Side-chain changes in a nanobody against an RsmD-family RNA methyltransferase

The target, an RsmD-family RNA methyltransferase from Bifidobacteriaceae: MRIIAGRFKGVPLTTPRSGTRPTTDRTKEAIFSRLDARQRVDGARVLDLYAGTGALGFEALSRGAQSCVFVEYSAPAAKLIAQTATALKAQRAWEPSMSVHVVKAKAERYVEKMAGHHEDGLFDLVLIDPPYAVTTDDCNALLERLVSGELVHTPQAGHDEDRQDEASHDGPEQYGPLPLIMLERSTRSKAPTAPTGWTLADRRDYGETAVFYFSPDCSPAQA

The starting nanobody: EVQLVESGGGVVQPGGSLRLSCAASGFTYRPPGMYWYRQAAGIERELIANITSVGFAHYVDSVKGRFTISRDNSENTMYLQMNSLRAEDTGLYYCAAPDYGSRRPGGRRPIYWGQGTLVTVSS

The site is mostly loops, with some helix. It includes the target's stretch from Asp36 to Arg45, nearby Arg63 and Glu95, and a loop around Tyr175. Numbering is sequential along each chain, with no antibody scheme. All structures and outcomes here are computed, not measured. Each variant is compared with the baseline, the best design so far.

The first variant is p.Ser53Trp in CDR2, where the serine hydrogen-bonds to the target's Asp42 through both backbone and side chain. Relative to the baseline, the change weakens the predicted association. The binder can no longer be placed with confidence, perhaps because a bulky indole cannot stand in for a small hydroxyl beside the carboxylate.

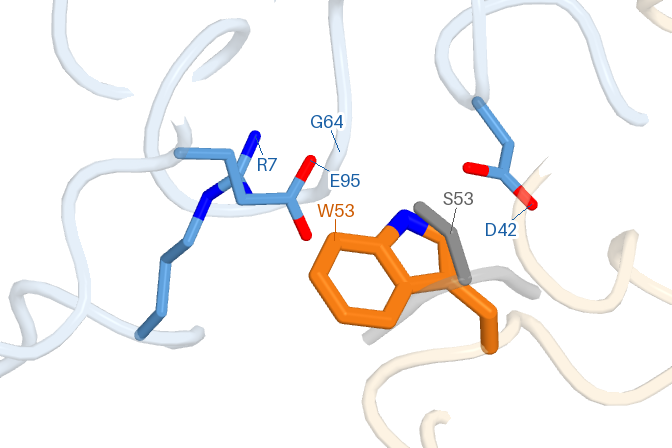
The p.Ser53Trp change, with the old side chain gray, the new one orange, and target residues Arg7, Asp42, Gly64 and Glu95 blue. The close-ups each come from a single predicted structure, whose polar contacts are dashed; only those that persist from model to model count as bonds in the text.

Next door, p.Thr52Phe replaces a threonine resting against the same target Asp42. This variant should bind far less avidly than the baseline, according to the prediction. Again no reliable arrangement emerges, suggesting little room here for an aromatic ring.

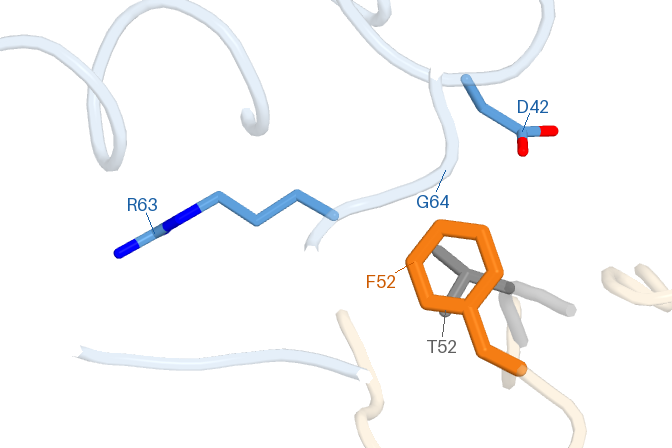
The p.Thr52Phe change with target Asp42, Arg63 and Gly64.

In p.Arg30Gln + p.Tyr100His, the original CDR1 arginine forms a salt bridge with target Glu95, while the CDR3 tyrosine lies against target Asp42 and Gly43 and hydrogen-bonds to the former. With both changes, the binder is expected to bind less tightly. It shifts, leaving Gln30 against Glu95 without a charge pair and His100 grazing target Ser97. The lost salt bridge may matter, but the two effects cannot be separated.

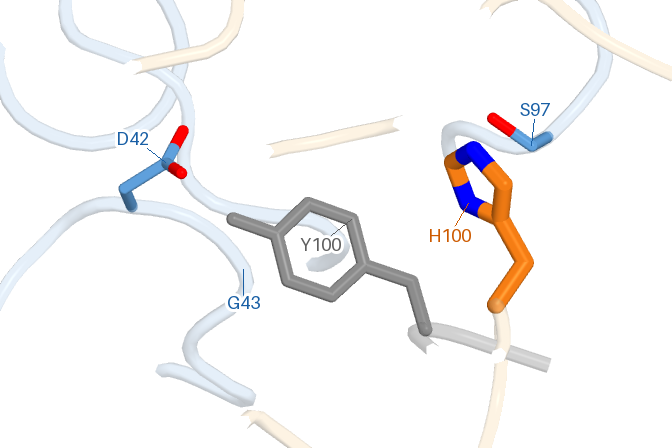
The p.Tyr100His change with target Asp42, Gly43 and Ser97.

The variant p.Tyr100Leu changes only that tyrosine, removing the hydroxyl that bonds to target Asp42. The model says this strengthens the interface, so it becomes the baseline. Leu100 just brushes target Gly43 and Gln66, and the repositioned binder gains a hydrogen bond from Ser53 to target Arg7. The tyrosine's bond appears dispensable, and a smaller aliphatic side chain may let the binder settle better.

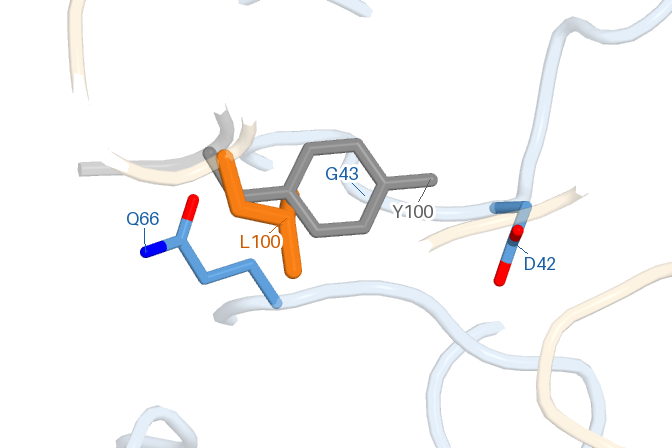
The p.Tyr100Leu change with target Asp42, Gly43 and Gln66.

Farther along CDR3, p.Ile111Val shortens an isoleucine that contacts target Glu173 and Gln174 and pairs backbone to backbone with Gln174. If we introduce it, the prediction is looser binding. The binder moves, and the valine keeps no consistent contact. Isoleucine's extra carbon may supply packing that holds the two backbones together.

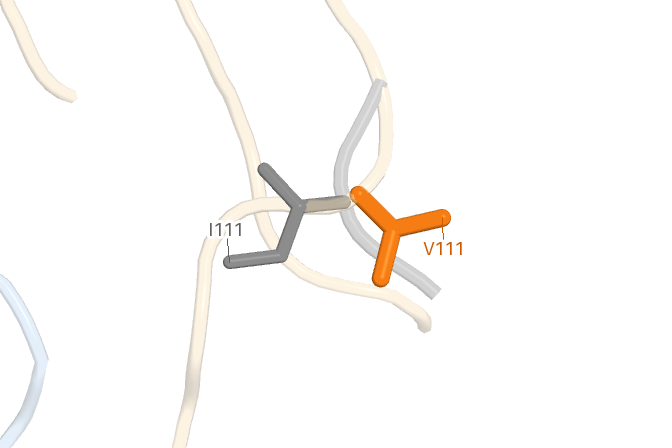
The p.Ile111Val change, with the old binder overlaid on the new pose and no target residue near enough to draw.

The pair p.Gly33Ala + p.Arg103Ser alters two loops. In CDR1, the Gly33 backbone bonds to target Asp42. In CDR3, Arg103 forms a salt bridge with target Asp124 while lying against the like-charged target Arg45. Relative to the baseline, the pair weakens the modelled association. Ala33 scarcely reaches Asp42, Ser103 only skims target Asp120, and the shifted binder's His58 leaves target Asp36 and Ala37. Either the added methyl or the missing salt bridge could be responsible.

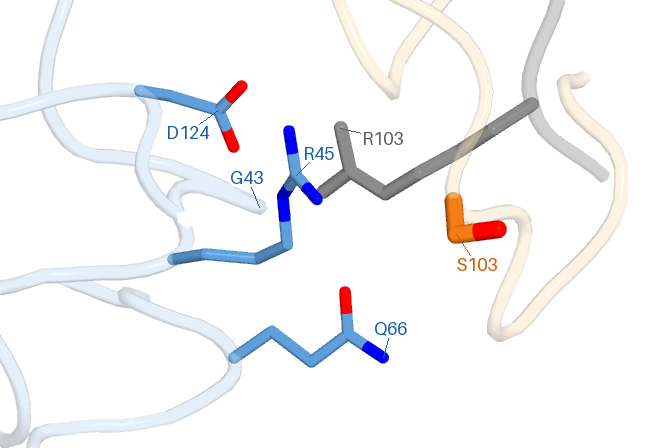
The p.Arg103Ser change with target Gly43, Arg45, Gln66 and Asp124.

The single change p.Gly33Asn puts an amide on that same glycine, whose backbone bonds to target Asp42. This variant is predicted to bind far less avidly. No dependable binding arrangement is found. Together with the alanine variant, this suggests that the backbone's close approach leaves no space for a side chain.

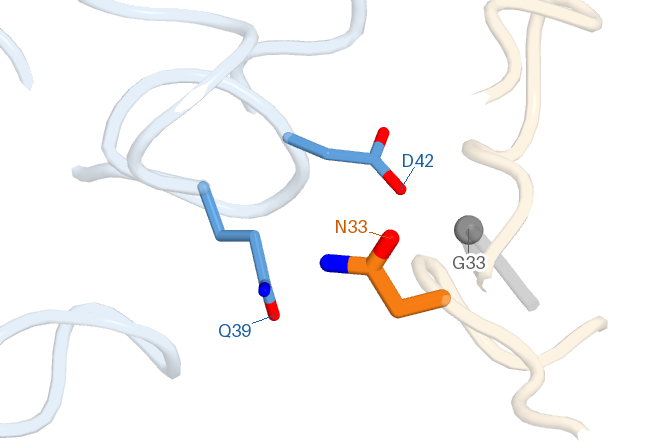
The p.Gly33Asn change with target Gln39 and Asp42.

In CDR3, p.Gly107Tyr replaces a glycine whose backbone hydrogen-bonds to that of target Asp120. With this change, the binder is expected to hold less tightly. In a shifted pose, Tyr107 bonds through its backbone to target Asp124 and leans on target His153, Pro177 and Leu178. These new contacts may not make up for a loop shape that glycine permits.

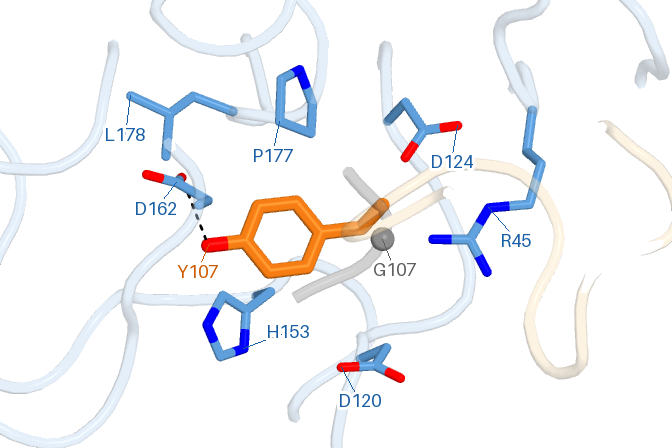
The p.Gly107Tyr change with target residues including Asp120, Asp124, His153, Pro177 and Leu178.

Back in CDR2, p.His58Tyr enlarges a ring that sits on the target's helical Asp36 and Ala37. The model says this greatly weakens the interface. Tyrosine touches the same residues, so the local contacts do not explain the loss. The binder does shift, breaking the bond from its Ser53 to target Arg7 and bringing its Arg30 near that positive charge.

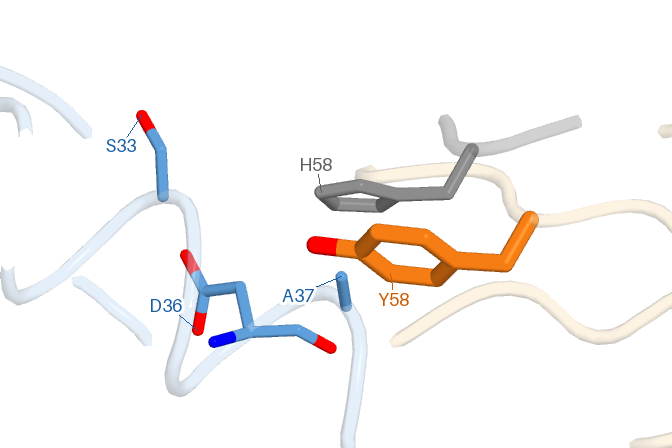
The p.His58Tyr change with target Ser33, Asp36 and Ala37.

The change p.Arg109Asp reverses the charge of a CDR3 residue that hydrogen-bonds to the target's Gly43 backbone and to its Gln66. If we introduce it, we can expect much looser binding. Asp109 makes only a backbone bond with target Gly176, and the binder's Asn50 loses its bond to target Gln39. Aspartate probably lacks both the reach and the hydrogen-bond donors needed here.

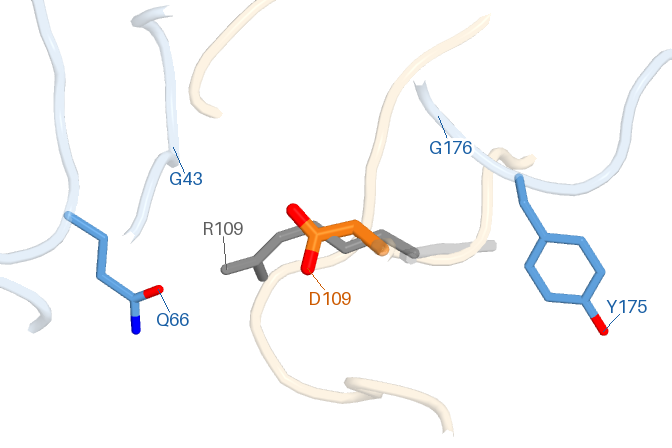
The p.Arg109Asp change with target Gly43, Gln66, Tyr175 and Gly176.

The variant p.Arg30Ile + p.Arg104Gly removes the CDR1 arginine paired with target Glu95 and a CDR3 arginine lying against target Tyr175. Relative to the baseline, the computed association is weaker. The binder moves, Ile30 touches Glu95 without a salt bridge, and Gly104 finds no lasting partner. Both variants lacking Arg30 lose ground, which points to its charge, although neither isolates it.

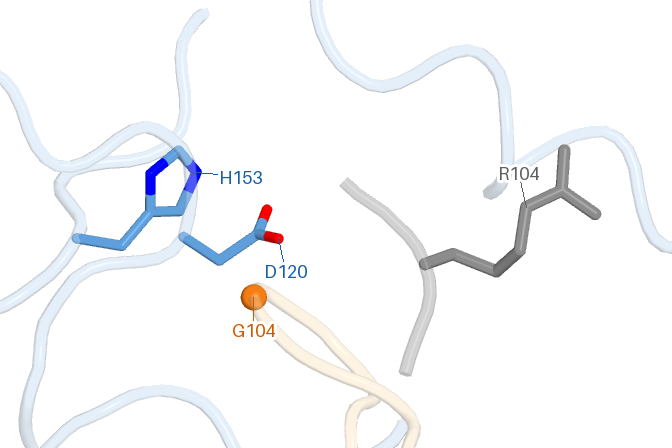
The p.Arg104Gly change with target Asp120 and His153, the old binder overlaid on the new pose.

In CDR1, p.Pro32Gly replaces a proline that only grazes target Asp42. This variant should bind more avidly in the model, and the change joins Leu100 in the baseline. Glycine touches Asp42 just as lightly. Elsewhere, the binder's Tyr29 and Gly107 gain hydrogen bonds to target Ser97 and Asp120 respectively, while its Ser53 loses the one to target Arg7. The benefit may be indirect, arising from a backbone freed of proline's ring.

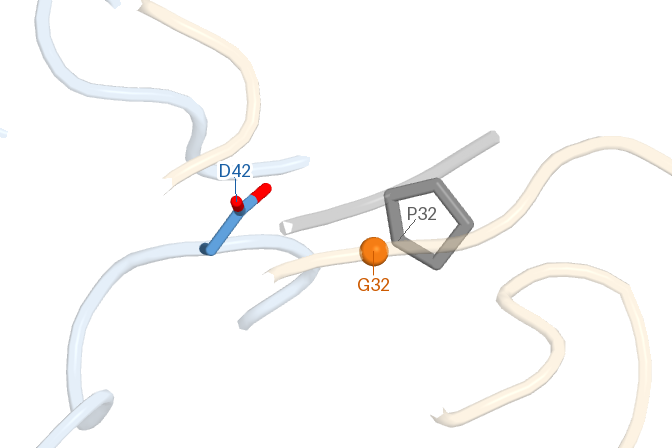
The p.Pro32Gly change with target Asp42.

The pair p.Tyr29His + p.Arg104Gly replaces a CDR1 tyrosine bonded to target Glu95 and Ser97, along with the arginine that now both touches and bonds to target Tyr175. With these changes, the binder is expected to bind more tightly, and both enter the baseline. His29 has no stable contact, and Gly104 only skims target Asp120 and Tyr175. However, the binder's Arg103 gains bonds to target Gln66 and the Gly43 backbone, and its Pro105 settles against Tyr175. CDR3 may fit better, but neither change can take sole credit, and Gly104 also appears in the earlier, less favored pair.

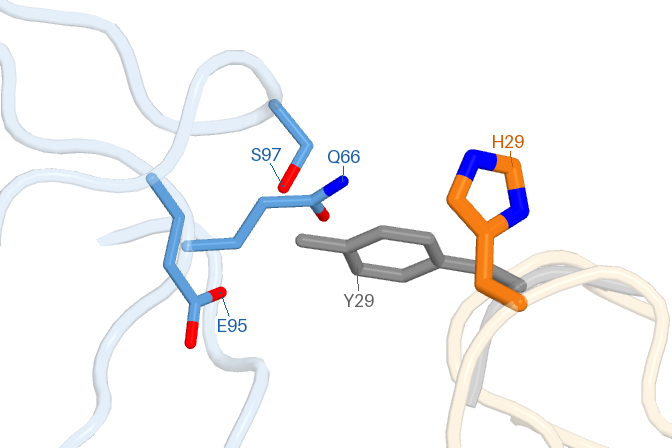
The p.Tyr29His change with target Gln66, Glu95 and Ser97.

Within CDR3, p.Gly107Ser + p.Arg109Leu alters a glycine whose backbone bonds to target Asp120 and an arginine bonded to target Gly43, Gln66 and Gly176. The model says the pair weakens the interface severely. All those bonds disappear as the binder shifts, leaving Ser107 faintly touching Gly43 and Gln66, and Leu109 against target Pro177. Both positions are sensitive on their own, so lost flexibility and lost donors may each contribute.

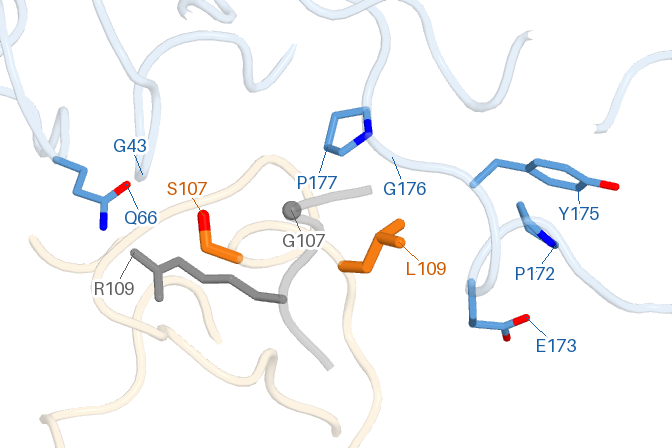
The p.Gly107Ser + p.Arg109Leu changes with target residues including Gly43, Gln66, Gly176 and Pro177, the old binder overlaid on the new pose.

In p.Asn50Ser + p.Arg108Pro, the original CDR2 asparagine bonds to target Gln39 and the Ala37 backbone. The CDR3 arginine bonds to the target's backbone at Glu161 and Gly176 and lies against its Tyr175 and Leu178. If we introduce both changes, predicted binding is much looser. In the altered pose, Ser50 keeps only the Gln39 bond and Pro108 rests on target Gly43. Proline donates no hydrogen bonds and constrains the loop, a plausible cause, though the shorter serine may share the cost.

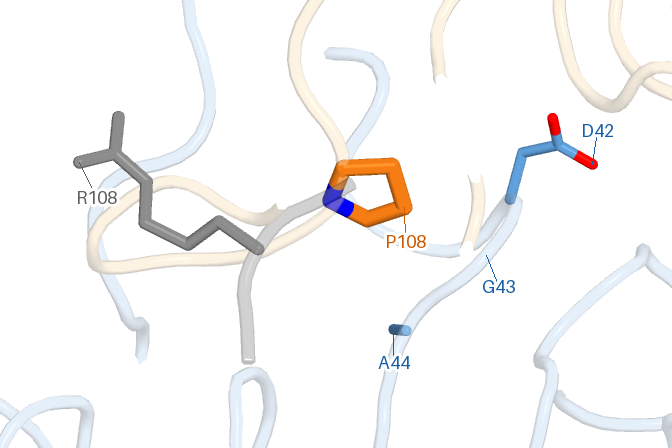
The p.Arg108Pro change with target Asp42, Gly43 and Ala44, the old binder overlaid on the new pose.

The best design overall carries p.Tyr29His + p.Pro32Gly + p.Tyr100Leu + p.Arg104Gly. Its interface is modelled with confidence, and it is predicted to bind far better than the start.

Its sequence: EVQLVESGGGVVQPGGSLRLSCAASGFTHRPGGMYWYRQAAGIERELIANITSVGFAHYVDSVKGRFTISRDNSENTMYLQMNSLRAEDTGLYYCAAPDLGSRGPGGRRPIYWGQGTLVTVSS

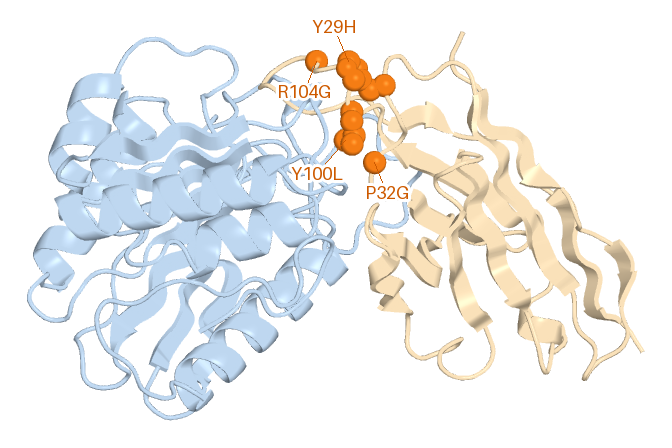
The whole final complex, with the target pale blue, the binder pale orange and side chains that differ from the start as orange spheres.

Against this target, the predictions favor small binder residues around the target's Asp42: glycine at 33 and serine at 53 to hydrogen-bond with it, and a compact threonine at 52. Histidine at binder position 58 suits the target's Asp36 and Ala37 better than tyrosine. In CDR3, they favor glycine at 107 beside target Asp120, arginine at 109 to reach target Gly43 and Gln66, and isoleucine at 111 along target Gln174. Paired changes give less certain support to the binder's Asn50 and Arg108 as hydrogen-bonding residues, and to its Arg30 and Arg103 as partners for target Glu95 and Asp124.

The favored substitutions put smaller side chains at positions that end up with little direct contact: glycine at 32, leucine at 100, and histidine at 29 together with glycine at 104. The predictions argue against adding bulk at binder positions 33, 52, 53, 58 or 107, shortening Ile111, or removing the arginines that anchor the binder at 30, 103, 108 and 109.